Client: My target is a restriction endonuclease from Leifsonia sp. Leaf264, possibly just one domain of it: MELDNHDHHLAYRLLGVGSTDGQSIDRHQNTGRFLYRHAGSLMEEVTIACFAHAFPGSGKQMIDNTVGTKPAQFEIDCLVGQDAIEIKWRDATTDGDHVSKELARLTTIAAAGLRPVRLMYFEPQRQQARKIQGRLRESYLQSGGEYHSGDDAWIYVESRTTVDLRSVLEDLSSHLR

My starting design is a 63-residue minibinder: SIERFFRELEAELAEHPGDPDKAIFYIVPYAIEYLIERRASSGDSAGDEEEARFFARLLKLLR

A model of the two together, with the target as the first chain:
């Protein structure tokens, strides 16, 4: 499996920020740092839009931190019924402090009687990231939750919402090139 | 409706004039949400005639 293939997420290609595609859009390189910072927000918005159409009232929610005082609240990216969905689009969590915060968040969600779900639109590539995400996966499953990465994340969204989000993004990307 | 979508999009673009490099940033979320809503509806499919008209009109806005 090519490591580079997982670094070329559809959001990057759609916004013209890729290593191999989108040459007619590559003139946006001057704004590439701006787009990198906002690509994650795009993936959250469009994922939430899929769930909001399928389950009206779904969306971002805040819950009080019941494990500690920092932070005072945790944000749920998308609450769908009892499912508290966390959405990731790129390689994340590479140090122990972020892992500890993620576990506190997971504990708080479970204590609130919600089902934690993690959607990662990528597969971790580096061995350290894979080990960290493997530990998080086990914690999600032990909490009665779900963990979906790579192709399984796209499949989860389609199975829950009937929208093939990957196809939507690919079709738009191909028309904008 | 497609007409309402483009009215709202054109209004949003008018609020951000003079920055063509960022126009795609404002267009992309609107386009994705339109396609999501359309394809979530019963009976819709990728590549139909109405989608082709949507894409053609969208590209005119980017010129």
């Amino acid at each position: 499996m090519e490591l580079d293939n997982h670094d070329h997420h559809l959001a990057y290609r759609l916004l013209g920020v890729g290593s191999t595609d989108g040459q007619s859009i590559d003139r946006h390189q001057n704004t590439g740092r701006f787009l990198y910072r906002h690509a994650g927000s795009l993936m959250e918005e469009v994922t939430i839009a899929c769930f909001a159409h399928a389950f009206p009232g779904s969306g971002k929610q805040m819950i009080d931190n019941t494990v500690g005082t920092k932070p005072a609240q945790f944000e749920i990216d998308c609450l769908v019924g009892q499912d508290a969905i966390e959405i990731k689009w790129r390689d994340a969590t590479t140090d122990g402090d972020h892992v500890s915060k993620e576990l506190a968040r997971l504990t708080t969600i479970a204590a609130a009687g919600l089902r934690p779900v993690r959607l990662m639109y990528f597969e971790p590539q580096r061995q350290q990231a894979r080990k960290i995400q493997g530990r998080l996966r086990e914690s999600y499953l032990q909490s009665g939750g779900e963990y979906h990465s790579g192709d399984d994340a796209w499949i989860y969204v389609e199975s829950r919402t009937t929208v093939d989000l990957r196809s939507v993004l690919e079709d738009l990307s191909s028309h904008l090139r | 409706s497609i007409e309402r979508f483009f009215r709202e999009l054109e209004a949003e673009l008018a609020e951000h004039p003079g920055d063509p490099d960022k126009a795609i940033f404002y267009i992309v979320p609107y386009a994705i949400e339109y396609l999501i809503e359309r394809r979530a509806s019963s009976g819709d499919s990728a590549g139909d005639e109405e989608e082709a008209r949507f894409f053609a009109r969208l590209l005119k806005l980017l010129r």

How does it sit?

Consultant: Every structure and outcome here is computed, with no experiment behind it. The binder's second helix does most of the work. Its F25, V28, P29, I32 and I36 cover a largely hydrophobic surface that includes target F34, L42, V46 and L172. Binder R39 forms a salt bridge with target D171, while binder E33 sits near the like-charged target E45. From the third helix, F55 reaches target D171, L172 and H175.

Client: Take D to A at position 21, E to D at 33, E to I at 37 and R to N at 39. Besides the contacts you mention, E37 touches target H53 and R39 target V168; D21 has no lasting partner. Do these mutations undermine what the parent does well?

Consultant: Yes, severely, in the prediction. The binder finds no reliable placement. Losing the salt bridge may contribute, but the mutations can't be judged separately.

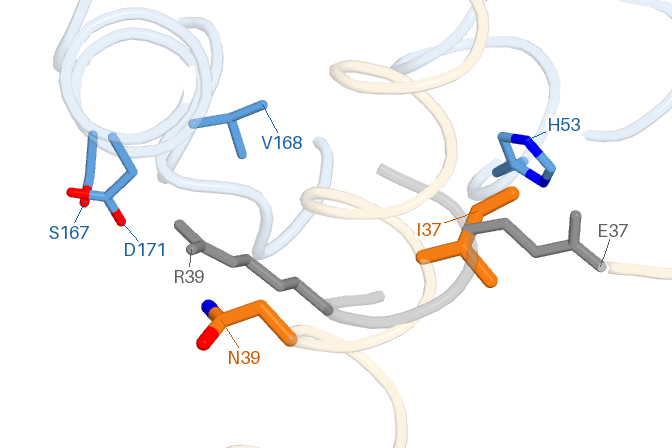
R to N at 39 and E to I at 37, overlaid on the parent's pose near target H53, V168 and D171, with old side chains gray, new ones orange and target residues blue. Each close-up shows one of several predicted models, with close polar atoms joined by dashes; the text counts only contacts that most of the models share.

Client: What about E to A at position 15, Y to D at 30, R to A at 39 and S to G at 45? Only R39 has steady contacts, with target V168 and D171. Does this cost us binding?

Consultant: Yes, much predicted binding is lost, and the pose is again uncertain. Alanine can't reach like arginine, and the new aspartate and glycine could also destabilize the binder's helices.

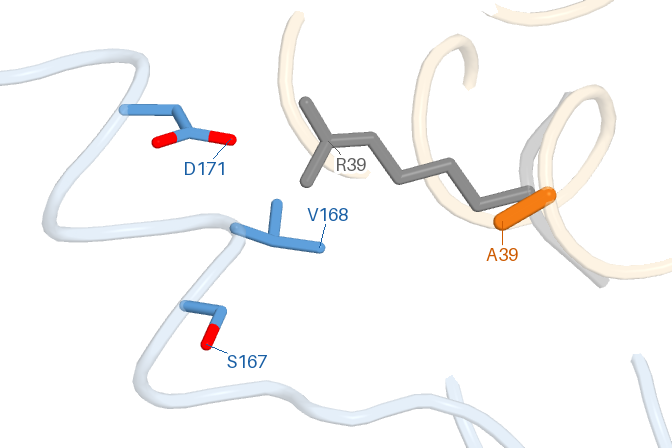
R to A at 39, with target S167, V168 and D171.

Client: Consider P to K at position 29, E to D at 37, R to Q at 39 and L to W at 58. P29 rests on target L42, E37 on target H53 and R39 on target V168 and D171, while L58 grazes target L172 and L176. Is the complex stronger or weaker?

Consultant: Stronger, as modelled, so this becomes the parent. The binder shifts, and K29 forms a salt bridge with target E45. Q39 hydrogen-bonds to target S167 and the backbone of target D164, so arginine there is replaceable. D37 only brushes target H53, and W58 has no firm partner. The new polar pairings plausibly help, though none is tested alone.

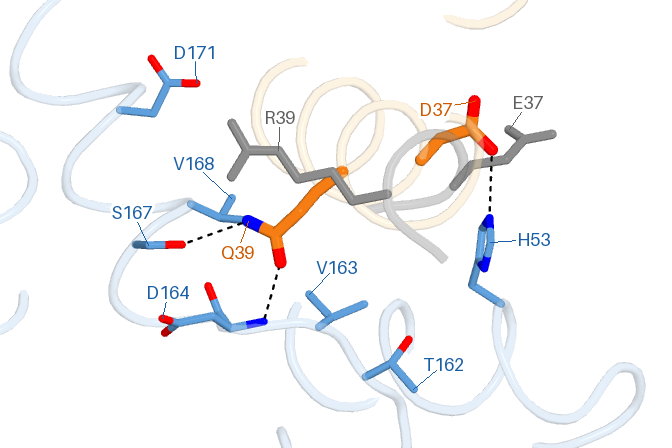
R to Q at 39 and E to D at 37, with target H53, D164, S167 and D171.

Client: Now F to I at position 25 and K to R at 29. F25 lies against target S41, L42 and E45, and K29 pairs with that glutamate. Does this undermine the parent?

Consultant: Yes, the predicted interface is far worse. R29 keeps the salt bridge, but I25 touches target F34 and H38 instead. I suspect the smaller, branched side chain can't fill the ring's place.

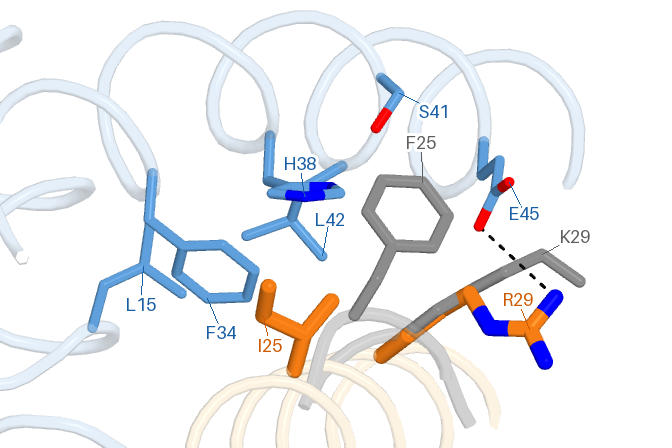
F to I at 25 and K to R at 29, with target F34, H38, S41, L42 and E45.

Client: And F to V at position 25 with L to Q at 62? F25 has those same contacts, and L62 skims target R27, T31 and L176. Any cost?

Consultant: Yes, a large predicted loss, with no dependable pose. That fits a need for the ring at 25, although both replacements come with another mutation.

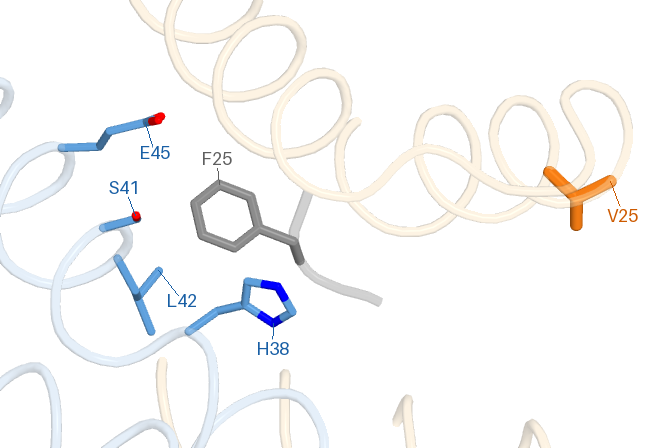
F to V at 25, overlaid on the parent's pose, with target H38, S41, L42 and E45.

Client: Take D to E at position 21, D to N at 37, L to A at 62 and R to E at 63. D21 meets target F34 and R63 target R27; D37 and L62 make only their glancing contacts. Stronger or weaker?

Consultant: Much weaker, by prediction. The binder moves, putting E21 against target V163 and V168, with a hydrogen bond to the backbone of target D164. The other new residues hold nothing, and binder R38 loses a salt bridge to target D171. The mutations apparently disfavor the parent's placement.

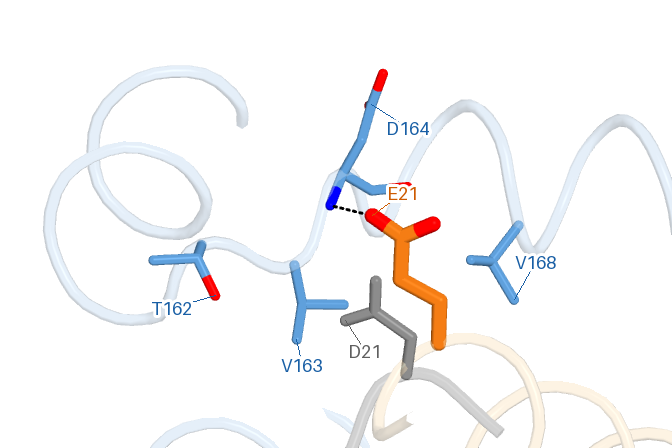
D to E at 21, with the parent laid onto the new pose, near target T162, V163, D164 and V168.

Client: Then I to H at position 24 and K to Y at 29. I24 leans on target F34, and K29 bridges to target E45. Does the pair undermine the parent?

Consultant: No, it is predicted to build on it and becomes the new parent. H24 touches target L15 and hydrogen-bonds to its backbone. Y29 lies across target E45 and V46, and binder A31 regains an earlier contact with target L172. The ring's broad surface and the new hydrogen bond may together outweigh the lost salt bridge.

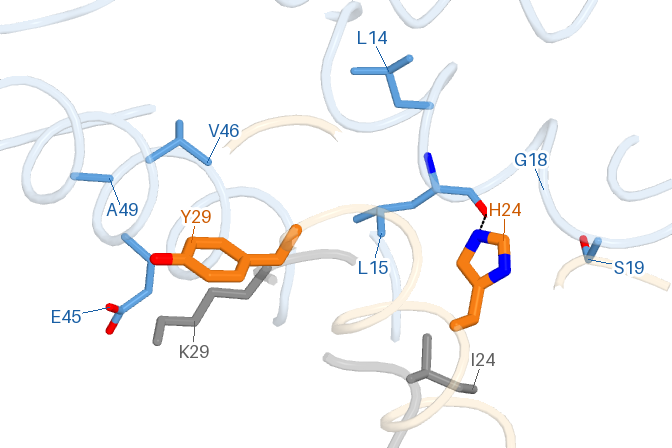
I to H at 24 and K to Y at 29, with target L15, E45, V46 and A49.

Client: What about I to A at position 27 and F to I at 55? I27 has no regular partner, while F55 rests against target L172 and H175. Does it cost anything?

Consultant: Yes, modelled binding drops. A27 stays out of contact, I55 hardly reaches target L172, and binder A31 loses that leucine. Isoleucine may be too short for this spot.

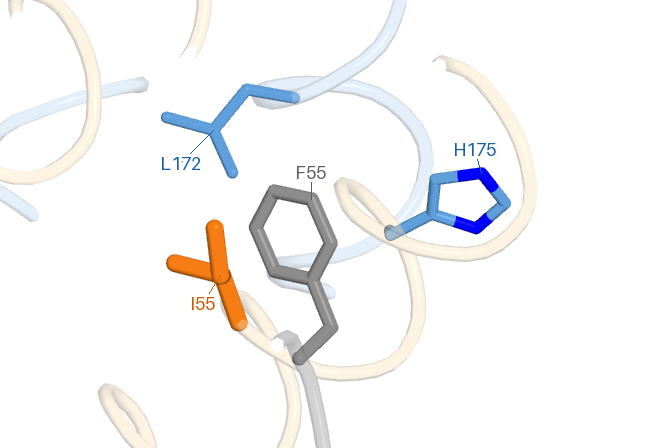
F to I at 55, with target L172 and H175.

Client: Suppose F to I at position 55 comes instead with A to R at 11, which is off the interface. Stronger or weaker?

Consultant: Weaker in the model. R11 finds no partner. I55 does meet target L172 but misses H175, and binder A31 and I32 both lose the leucine. The shared mutation is the likelier cause.

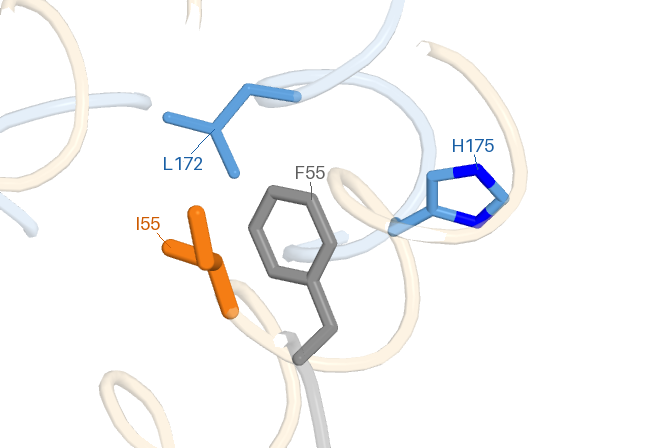
F to I at 55, beside target L172 and H175.

Client: Take L to I at position 62 alone. L62 just grazes target L176. Does that undermine anything?

Consultant: No, it is predicted to keep pace, and the parent stays. I62 settles against target L176, but a similar hydrophobic side chain at this edge seems to matter little.

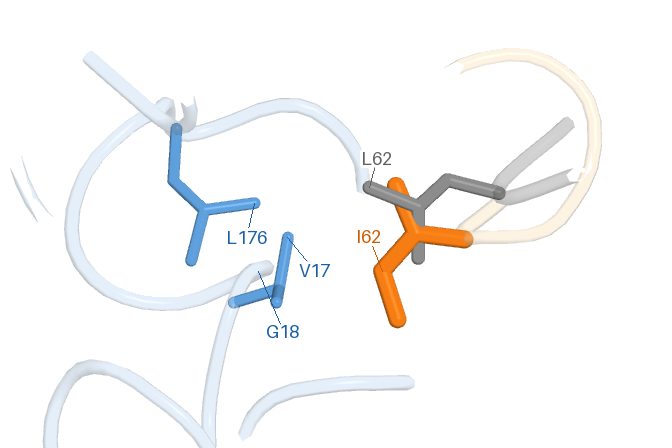
L to I at 62, with target V17, G18 and L176.

Client: And A to W at position 31 with L to F at 62? A31 touches target L172, and L62 brushes target L176. Is there a cost?

Consultant: Yes, a heavy one in predicted binding. W31 reaches both leucines, but F62 holds nothing, and binder L35 loses target D171 and L172. The bulky tryptophan may prop the helix away from the surface.

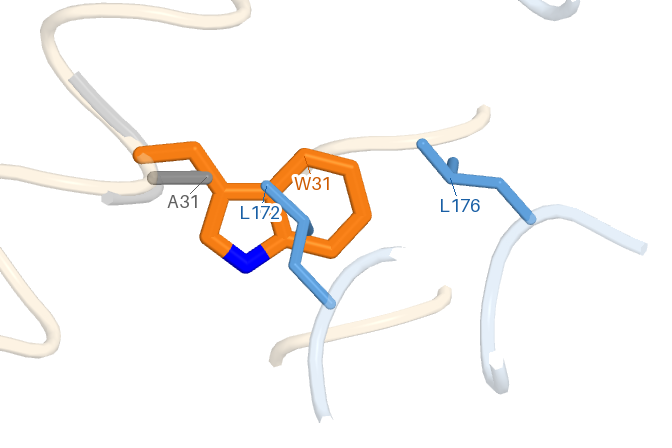
A to W at 31, with target L172 and L176.

Client: Consider K to H at position 22, L to I at 35, D to T at 37 and F to Q at 55. K22 is free, L35 covers target V168, D171 and L172, D37 skims target H53, and F55 meets target L172 and H175. Stronger or weaker?

Consultant: Far weaker, as computed. T37 gains a hydrogen bond to target H53 and H22 stays free, but I35 loses target D171, Q55 loses target L172, and binder H24's backbone hydrogen bond goes. Poorer hydrophobic packing probably outweighs the gain.

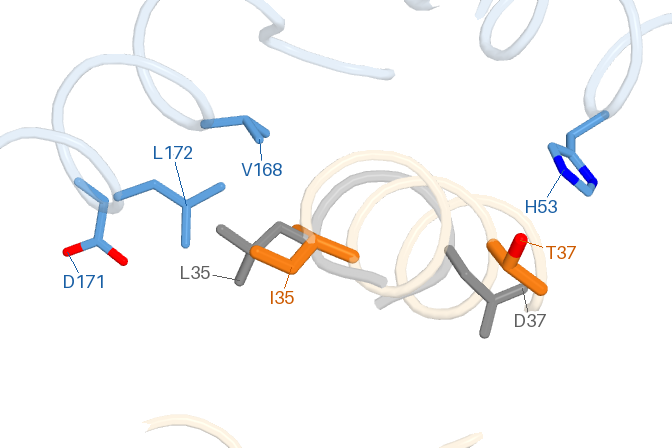
L to I at 35 and D to T at 37, with target H53, V168, D171 and L172.

Client: Now Y to E at position 29 with F to I at 55. Y29 covers target E45 and V46, and F55 target L172 and H175. Does this undermine the parent?

Consultant: Yes, predicted binding falls sharply. The pose shifts, I55 keeps only target L172, and E29 sits against target L42 and E45. Repulsion between the glutamates is plausible, but the mutation at 55 clouds the blame.

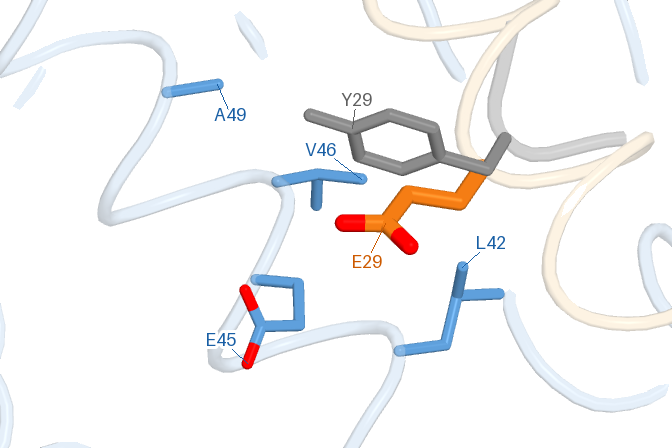
Y to E at 29, with target L42, E45, V46 and A49.

Client: What does F to I at position 55 cost by itself, replacing the ring on target L172 and H175?

Consultant: A great deal of predicted binding. I55 scarcely touches the leucine, binder A31 and I32 lose it, and binder L35 loses target D171. The ring seems to seat its neighbors too. The contacts don't explain why the loss is milder alongside the mutations at 11 or 27.

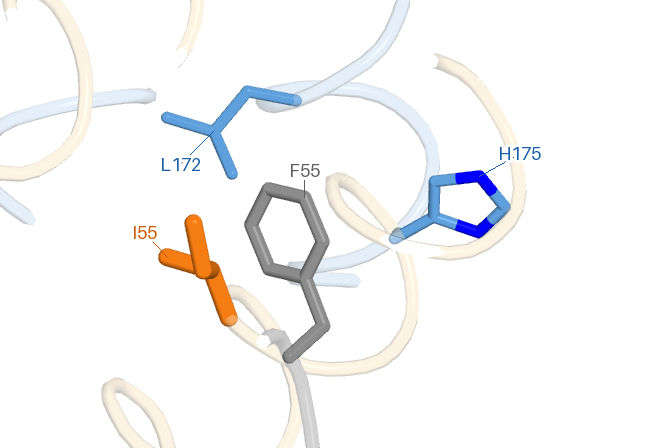
F to I at 55, shown with target L172 and H175.

Client: Take F to Y at position 5, in the first helix, with no lasting target contact. Stronger or weaker?

Consultant: Stronger in the prediction, making this the parent. Y5 is also off the interface, but binder D37 gains a hydrogen bond to target H53 and binder E51 rests on target H175, while binder L35 loses target V168. Any effect is presumably indirect; the contacts don't reveal how.

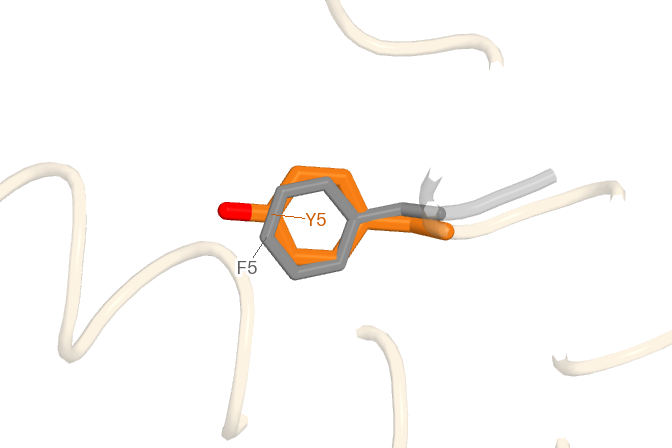
F to Y at 5, with no target residue close enough to draw.

Client: Then L to Q at position 35, E to I at 51, L to I at 62 and R to E at 63. L35 lies on target D171 and L172, and E51 hydrogen-bonds to target H175. L62 grazes target G18, D21 and L176, and R63 that same aspartate. Does this undermine the parent?

Consultant: Yes, badly, as modelled. Q35 touches only target V168, I51 meets target L172 and H175 but can't hydrogen-bond, and I62 and E63 hold nothing. Binder F55 also loses target L172. Disturbed packing around that leucine is a likely contributor.

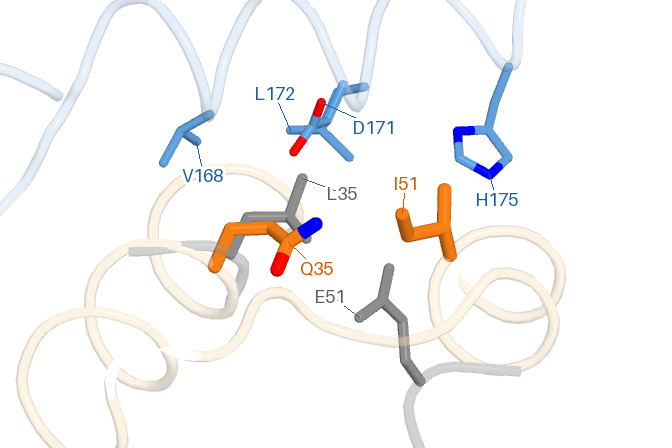
L to Q at 35 and E to I at 51, with target V168, D171, L172 and H175.

Client: Which design is best overall?

Consultant: The one carrying Y5, H24, Y29, D37, Q39 and W58. Its predicted interface is confident and far better than the start's: SIERYFRELEAELAEHPGDPDKAHFYIVYYAIEYLIDRQASSGDSAGDEEEARFFARWLKLLR

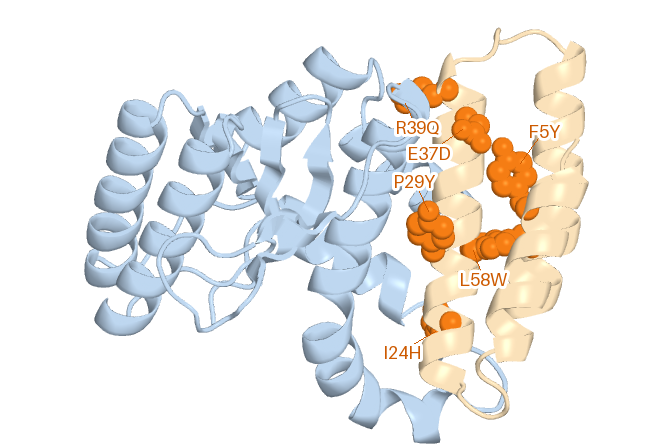
The whole final complex, with the target pale blue, the binder pale orange and side chains that differ from the start as orange spheres.

Client: So what does this target want?

Consultant: The predictions favor a hydrophobic core of binder V28, I32, L35 and I36 over target L42, V46, V168 and L172, flanked by aromatic rings. Binder F25 covers target S41 and L42, Y29 target E45 and V46, and W58 target L172 and L176. The case for F55, on target L172 and H175, is clearest because it is tested alone.

Around the rim they favor polar partners: binder D21 for target R37, H24 for the backbone of target L15, D37 for target H53, Q39 for target D164 and S167, and E51 for target H175. Tyrosine at 5 helps from a distance, and 62 accepts leucine or isoleucine.

They disfavor isoleucine at 55. Less certainly, since these mutations come in combinations, they disfavor shrinking 25, enlarging 31, replacing the leucine at 35 or putting an acid at 29 beside target E45.